Mutations in a nanobody designed against a diguanylate cyclase

The target is a diguanylate cyclase from Pseudomonadota, possibly a single domain of it: MPVWAALNAVRDGSARITHYIATWFDISARKADEQRISHLAQHDVRTDLPNRALCVERLRLALQQADRHKRRLAVLFIDLDRFKNINDSLGHHIGDAVLRSVSSQLQRGVRSGDTVSRMGGDEFVVILNQP

The starting nanobody, numbered sequentially like the target, is: QVQLVETGGGLVQAGGSLRLSCAASGNISGVLRMGWYRQAPGKQRELVAAIHILDVELYADSVQGRFTISRDNAKNAVYLQMNSLTPEDTAVYFCNARIQRDYYSGEVADYWGQGTQVTVSS

This is the structural model for those sequences.
């Protein structure tokens, strides 16, 4: 049960403090906010795939595990042909739909321990722990 | 703005070696990858070699084992050592850098050098 007793303040940009009181303080909302912020910092907003930062973190761990267990892994670097032309001619709504479709297809092609990520633009990176 | 300047191209006999250099200047924060592409007359530009995240090296099948890419972060430079050259390696070689411009939107930009000619004579 994530509960706590503390006098703490909720702050925003210009307002230093709005109020507070309470002899105890439910920290469930704070944990949910921390999880949401972490997710946004580590995932691509268009596809919800891991972003570059999370991809690097996962690749680093996968390399350490592969070295420890004397195994190999595969890393796929995938660019979408003519994606800029699609965006320029058909609009960003169509381009975003293409990105999400590719994301779904790649995710169906891997196992639960593998990683599908988007680096930005038309680039995806796939980490296959047991190729 | 990012500027890429290639050097090291030229004429070499088959079996010989060349080393290409690419120096990057300008706003280079957020580089996702740097590498080399080439384009022979009448052909499409193709990837030759690249260095990506965590210094993962990528090579085209046709150059694997003969070419080696490396990077000097202090000089913001990338190098392509080309050994055992054949006339089929004759092309204009372009340096490329892909840079993440916006963390949240995932916008990237590709920057290219002007190219350097490599000619391998038989």
């Amino acid at each position: 049960m994530p509960v706590w007793a503390a006098l703490n303040a909720v702050r925003d940009g210009s307002a230093r403090i709005t109020h507070y009181i309470a002899t105890w303080f439910d920290i469930s909302a704070r944990k949910a906010d921390e999880q949401r912020i972490s997710h946004l910092a580590q995932h691509d907003v268009r596809t919800d795939l891991p972003n570059r930062a999370l991809c690097v973190e996962r690749l680093r761990l996968a390399l350490q595990q592969a070295d420890r267990h004397k195994r190999r892994l595969a890393v796929l670097f995938i660019d979408l042909d003519r994606f800029k032309n699609i965006n320029d001619s058909l609009g960003h709504h169509i381009g975003d739909a293409v990105l999400r479709s590719v994301s779904s297809q790649l995710q169906r092609g891997v196992r639960s321990g593998d990683t599908v990520s988007r680096m930005g633009g038309d680039e995806f990176v796939v980490i296959l722990n047991q190729p | 703005q990012v500027q890429l300047v290639e050097t090291g191209g030229g004429l070499v006999q088959a079996g010989g070696s060349l080393r290409l250099s690419c120096a990057a200047s300008g706003n280079i924060s957020g580089v996702l990858r740097m590498g080399w592409y080439r384009q022979a007359p009448g052909k499409q530009r193709e990837l030759v070699a690249a260095i990506h995240i965590l210094d993962v090296e990528l090579y085209a099948d046709s150059v694997q084992g003969r070419f080696t890419i490396s990077r000097d972060n202090a000089k913001n430079a990338v190098y392509l050592q080309m050994n055992s050259l054949t006339p089929e390696d004759t092309a204009v070689y372009f340096c490329n850098a892909r840079i993440q411009r916006d963390y949240y939107s995932g916008e990237v930009a590709d920057y290219w050098g002007q190219g350097t000619q490599v000619t391998v004579s038989s």

All structures and binding effects described here are computed rather than measured.

His52Phe changes a CDR2 histidine that lies against target Phe77, Met119 and Glu123 and hydrogen-bonds to the glutamate. Predicted binding is far weaker, and the starting design remains the running best. The variant has no reliable binding pose. Phenylalanine cannot form the hydrogen bond, and a nonpolar ring may sit poorly beside a carboxylate.

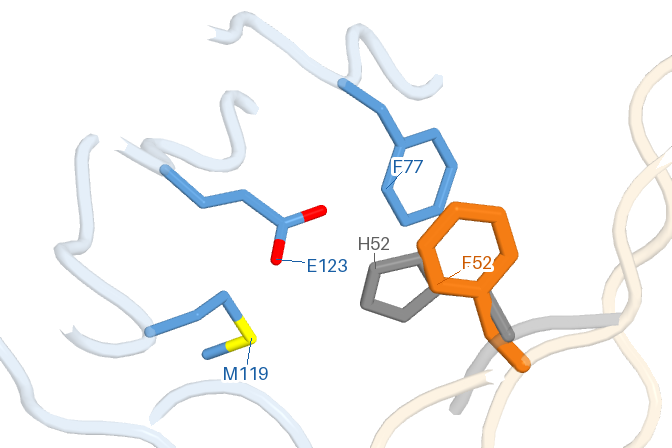
His52Phe, laid onto the earlier pose, with the old side chain gray, the new one orange and target Phe77, Met119 and Glu123 blue. Each close-up shows one of several predicted models, with close polar atoms joined by dashes; some don't hold up in repeat predictions, and the text doesn't count them.

Leu32Asn replaces a CDR1 leucine that rests against target Arg52 and Met119. The mutation is expected to enhance affinity greatly and is carried forward. Asn32 hydrogen-bonds to target Arg52 and the backbone of Met119, while binder His52 loses its contact with that methionine. The site probably rewards a small amide because it offers polar partners that leucine can cover but cannot satisfy.

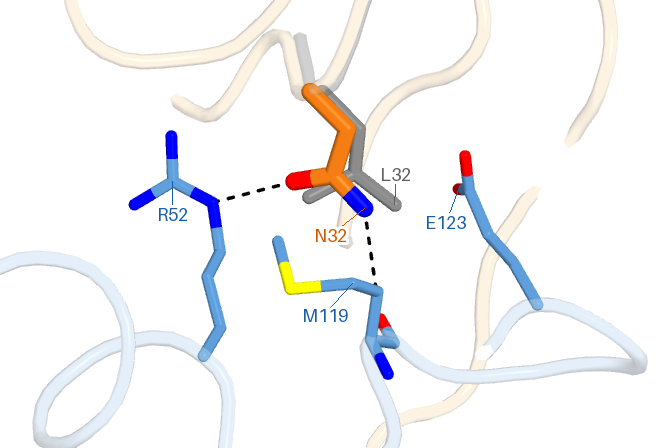
Leu32Asn with target Arg52, Met119 and Glu123.

Gly106Ala adds a methyl group to a CDR3 residue that, in the running best, only grazes target Met119, Gly120 and Gly121. Predicted binding is about the same, and the mutation is not kept. Ala106 makes a backbone hydrogen bond with target Gly121, and binder Asn32, Gln100 and Val108 gain contacts nearby. However, binder His52 parts from target Glu123 and binder Leu58 from target Phe77, so gains and losses may cancel.

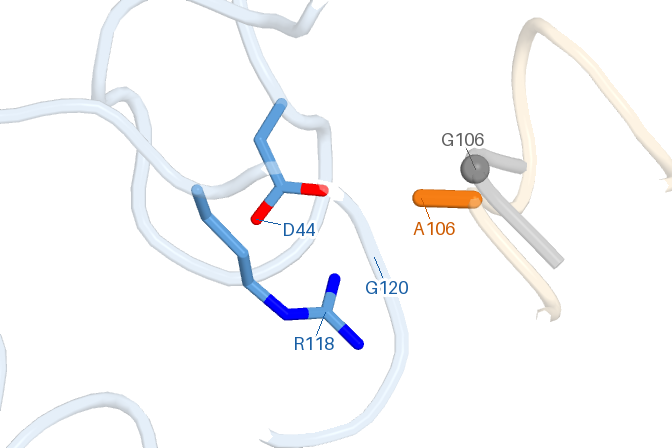
Gly106Ala with target Asp44, Arg118 and Gly120.

Ala109Asp places a charge at a CDR3 position with no consistent target contact. The modelled interaction is essentially unchanged, and alanine stays. The aspartate likewise finds no steady partner, which probably explains the indifference, although the backbone of binder Gly106 gains a hydrogen bond to target Arg118.

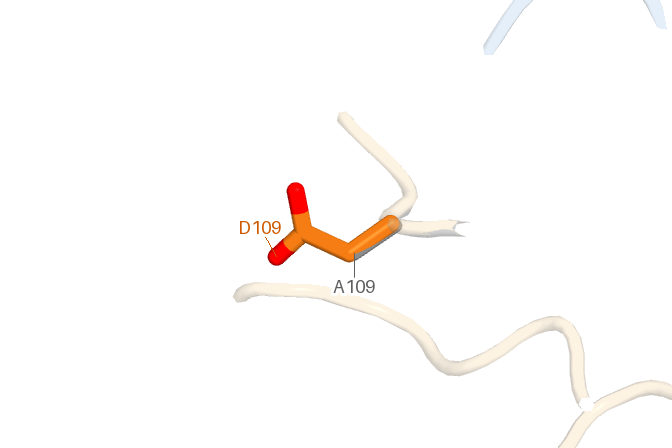
Ala109Asp, with no target residue near enough to draw.

Val31Leu/Gln100Leu/Gly106Ala alters CDR1 and CDR3 together. Binder Val31 hydrogen-bonds through its backbone to target Arg52, Gln100 leans on the same arginine, and Gly106 skims the target's Met119 to Gly121 segment. The combination is predicted to stabilize the complex and becomes the running best. Both leucines preserve the contacts with Arg52, and Ala106 pairs its backbone with that of target Gly121. Binder Tyr103 trades target Ala41 for packing against Asn51 and Arg52, and the backbone of binder Ser105 bonds to target Arg46. CDR3 may be better seated as a whole, but no single mutation can be credited, and Gly106Ala alone is neutral.

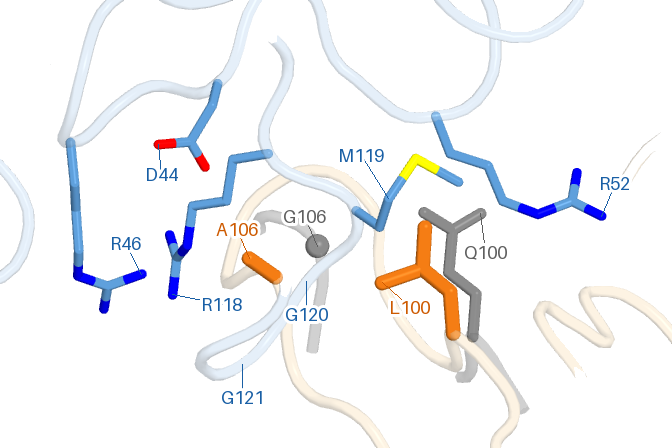
Gly106Ala and Gln100Leu with target residues including Arg46, Arg52, Met119 and Gly121.

Ile53Phe/Tyr103Asp/Tyr104Asn changes three packing residues. In CDR2, Ile53 touches target Val56, Leu59 and Met119; in CDR3, Tyr103 covers target Asn51, Arg52 and Ala53, and Tyr104 meets target Val45. The modelled interaction gets much weaker, and the variant is dropped. No trustworthy pose emerges. Phenylalanine may crowd the target helix, and the short polar residues may leave too little packing surface, but these effects cannot be separated.

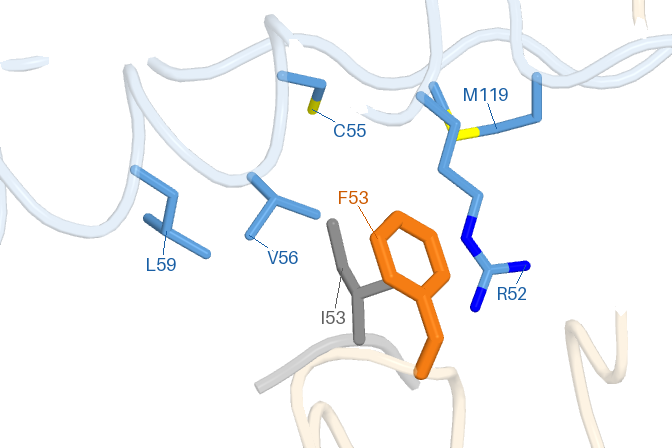
Ile53Phe with target Arg52, Cys55, Val56, Leu59 and Met119.

Arg33Lys/Leu54Phe/Ser105Leu spans all three binding loops. Binder Arg33 forms salt bridges with target Asp79 and Glu123, Leu54 lies along target Val56, Leu59 and Arg60, and the Ser105 backbone bonds to target Arg46. The variant is expected to reduce affinity and is set aside. Lys33 bridges only to Glu123, Phe54 exchanges Arg60 for target Phe77, and Leu105 keeps the backbone bond. Binder Ile53 also loses target Val56 and Leu59, and binder Tyr103 loses target Asn51. Plausibly, lysine spans two carboxylates less well than arginine's broad guanidinium group, while the new ring displaces its neighbour.

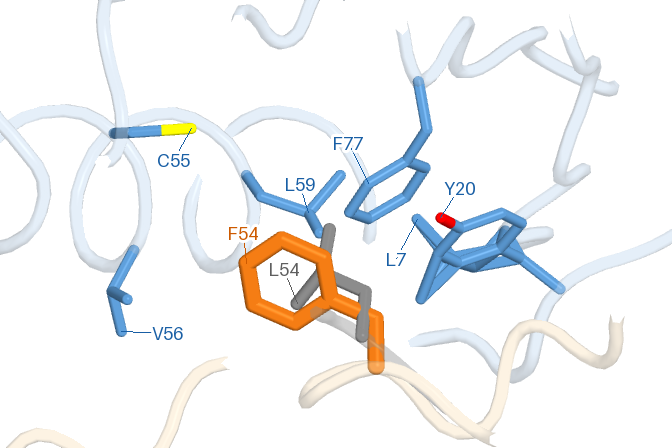
Leu54Phe, with the old binder laid onto the new pose, near target Val56, Leu59 and Phe77.

Leu100Ile moves the branch point of a CDR3 side chain that contacts target Arg52. Predicted binding is weaker, so leucine stays. Ile100 reaches target Met119 as well, and binder His52 regains packing against target Glu123. In CDR1, however, Leu31 loses its backbone bond to target Arg52, and Asn32 loses both its bond and its packing with target Met119. Branching close to the backbone may intrude on the space CDR1 needs.

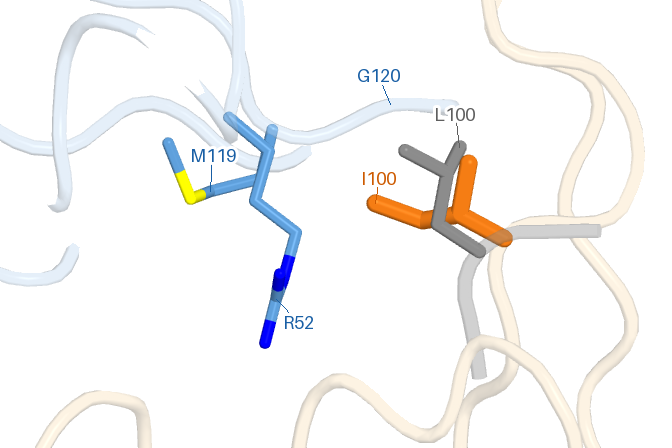
Leu100Ile with target Arg52, Met119 and Gly120.

Tyr103Met substitutes a flexible chain for the CDR3 ring lying over target Asn51, Arg52 and Ala53. Expected affinity hardly changes, and the running best keeps its tyrosine. Met103 touches only Asn51 of the three, and binder Asn32 no longer packs against target Met119. The ring's wider coverage appears to contribute little.

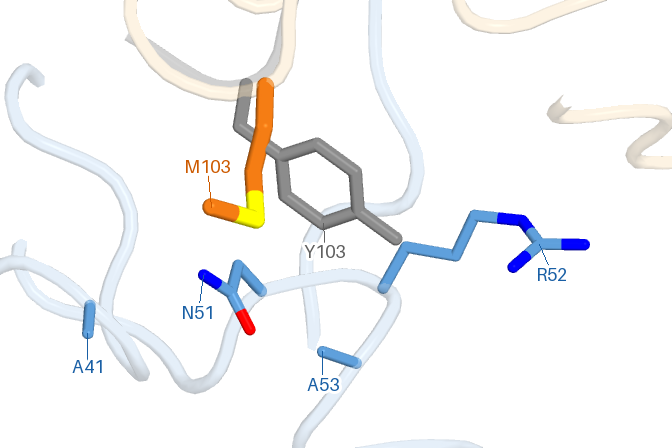
Tyr103Met with target Ala41, Asn51, Arg52 and Ala53.

His52Asn/Arg98Asn/Leu100Met replaces the binder histidine beside target Phe77, the CDR3 arginine that forms salt bridges with target Asp79 and Asp122, and the leucine against target Arg52. The set is predicted to destabilize the complex severely and is not kept. The binder can no longer be placed with confidence. Removing a positive charge from an acidic patch is a likely cause, though the other mutations may contribute.

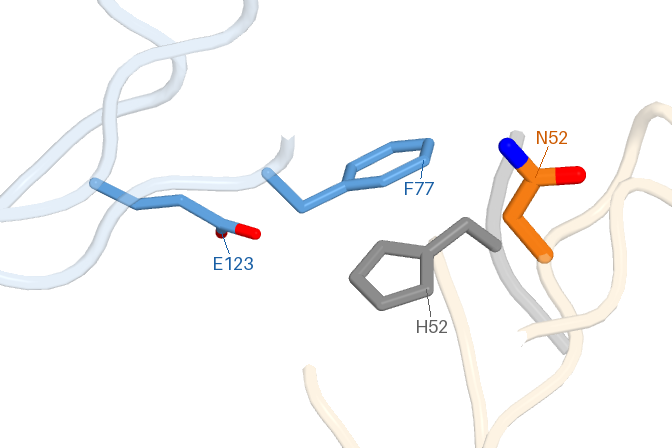
His52Asn, laid onto the earlier pose, with target Phe77 and Glu123.

Arg98Gly removes only the binder side chain that pairs with target Asp79 and Asp122. Predicted binding is far weaker, and arginine is retained. There is no dependable pose to inspect, but this single mutation isolates the importance of Arg98. The loss of its salt bridges probably matters most, and glycine may also loosen the base of CDR3.

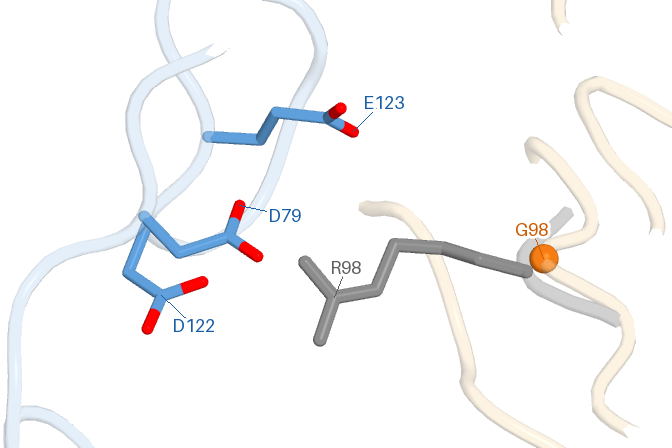
Arg98Gly, laid onto the earlier pose, with target Asp79, Asp122 and Glu123.

Val108Phe enlarges a CDR3 residue that sits against target Gly120 and Gly121. The modelled interaction gets weaker, and valine stays. The ring adds contacts with target Met119 and Glu123, but binder Asn32 loses its hydrogen bond and packing with Met119, and binder Tyr103 leaves target Asn51. As with Leu100Ile, reaching the methionine from CDR3 seems to cost more valuable CDR1 contacts.

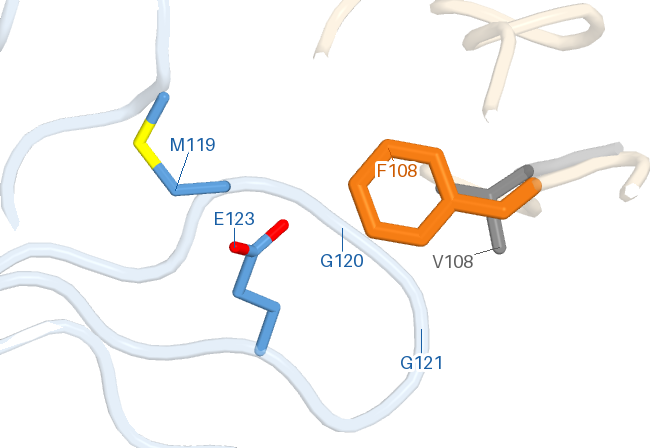
Val108Phe with target Met119, Gly120, Gly121 and Glu123.

Leu54Glu puts an acid in place of the CDR2 leucine that touches Val56, Leu59 and Arg60 on the target helix. It is expected to enhance affinity and joins the running best. Glu54 keeps those contacts and adds a salt bridge to Arg60. Its methylene groups probably stand in for leucine on the hydrophobic surface, while its carboxylate matches the charge at the edge.

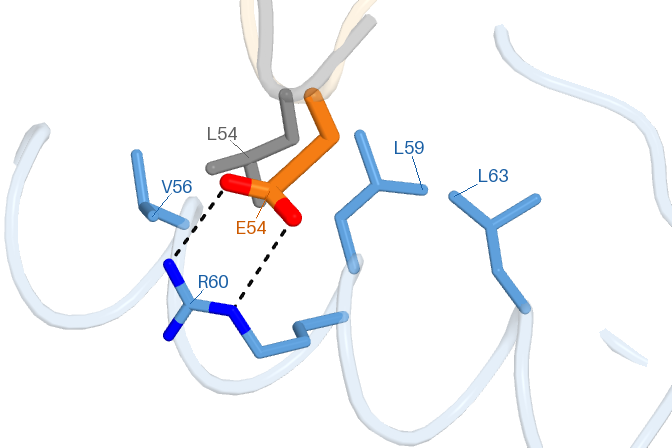
Leu54Glu with target Val56, Leu59, Arg60 and Leu63.

Tyr103Arg exchanges the binder ring over target Asn51, Arg52 and Ala53 for a long, positively charged side chain. Predicted binding is comparable, and the mutation is not adopted. Arg103 only brushes target Ala41 and Asn51. Together with Tyr103Met, this suggests that close packing here is dispensable.

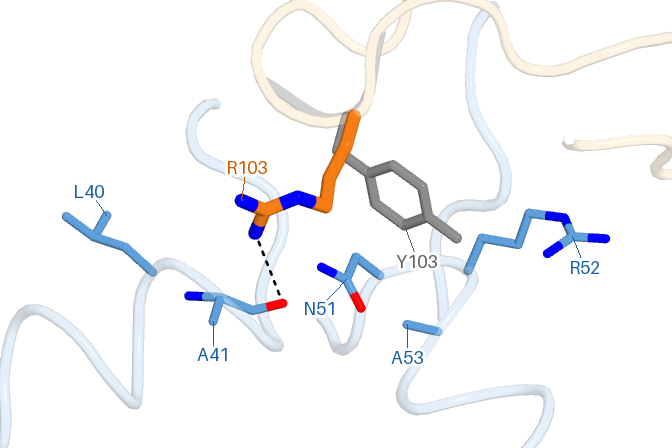
Tyr103Arg with target Leu40, Ala41, Asn51, Arg52 and Ala53.

Tyr103Phe/Tyr104Ile/Ser105Leu makes a stretch of CDR3 more hydrophobic. Beforehand, Tyr103 contacts target Asn51 to Ala53, Tyr104 touches target Val45, and the Ser105 backbone bonds to target Arg46. The variant is predicted to destabilize the complex greatly and is discarded. The binder shifts position, leaving Phe103 without a steady partner and Ile104 and Leu105 with only marginal contacts. Binder Asn32 loses its packing against target Met119, and binder Glu54 its salt bridge with target Arg60. Since position 103 tolerates other replacements, the changes at 104 and 105, or the combination, are the likelier cause.

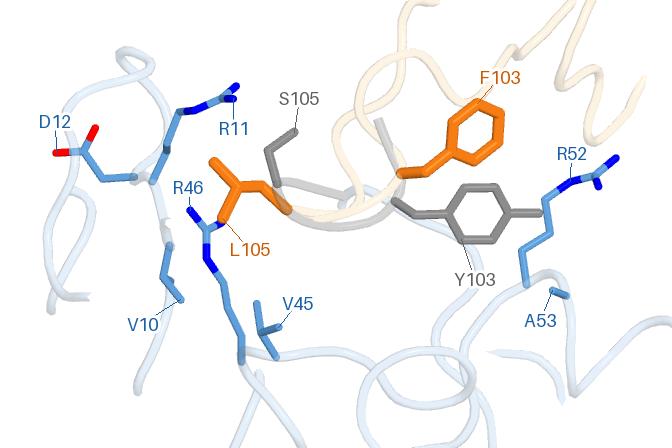
Tyr103Phe and Ser105Leu with target residues including Val45, Arg46, Arg52 and Ala53.

Val108Phe is now made in the Glu54 background, again replacing the binder valine against target Gly120 and Gly121. It is expected to reduce affinity and is not carried forward. Phe108 again extends to target Met119 and Glu123. Binder Asn32 gives up Met119 and bonds to Glu123 instead, and binder Arg98 loses its salt bridge to target Asp79. A similar result in both backgrounds suggests that the ring is too bulky for this site.

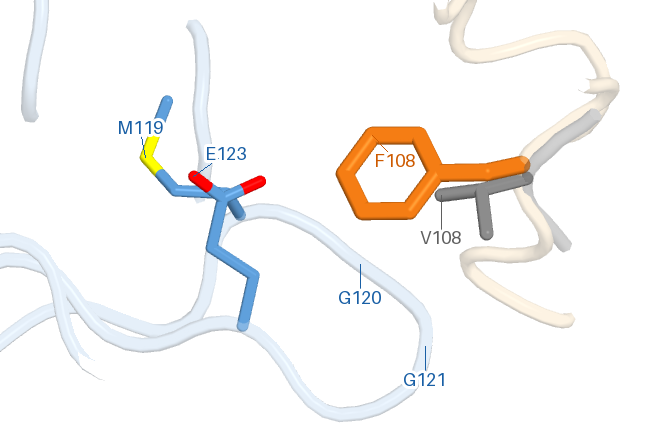
Val108Phe in the Glu54 background, with target Met119, Gly120, Gly121 and Glu123.

The best design overall carries Val31Leu/Leu32Asn/Leu54Glu/Gln100Leu/Gly106Ala. Its predicted binding is far stronger than that of the starting nanobody, and its interface is modelled with confidence.

Its sequence is: QVQLVETGGGLVQAGGSLRLSCAASGNISGLNRMGWYRQAPGKQRELVAAIHIEDVELYADSVQGRFTISRDNAKNAVYLQMNSLTPEDTAVYFCNARILRDYYSAEVADYWGQGTQVTVSS

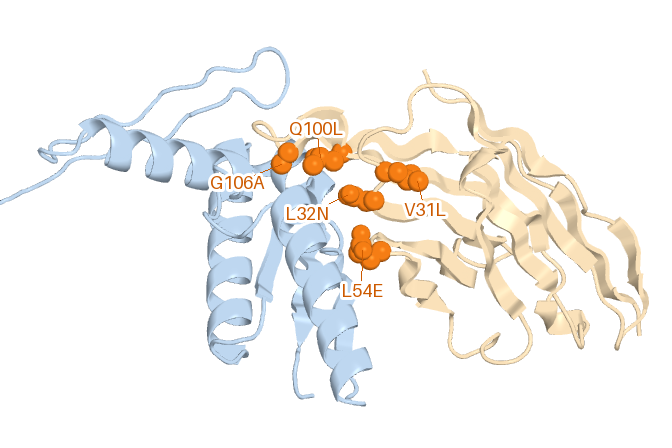
The final complex, with the target pale blue, the binder pale orange and side chains that differ from the start as orange spheres.

The predictions favor a binder that meets the target's acidic Asp79, Asp122 and Glu123 with arginines at positions 98 and 33, the evidence being most direct for 98. They favor a small amide at binder position 32 to hydrogen-bond with target Arg52 and the Met119 backbone, and histidine at 52 between target Phe77 and Glu123. Along the target helix, binder Ile53 supplies aliphatic packing and Glu54 pairs with target Arg60. Binder Leu31, Leu100 and Ala106 are favored as a set, while positions 103 and 109 tolerate the single changes tried. The predictions disfavor removing binder Arg98, placing phenylalanine at 52 or 108, using isoleucine at 100, and making 103 to 105 hydrophobic all at once. Added contact with target Met119 appears to be a poor trade when it separates binder Asn32 from that residue.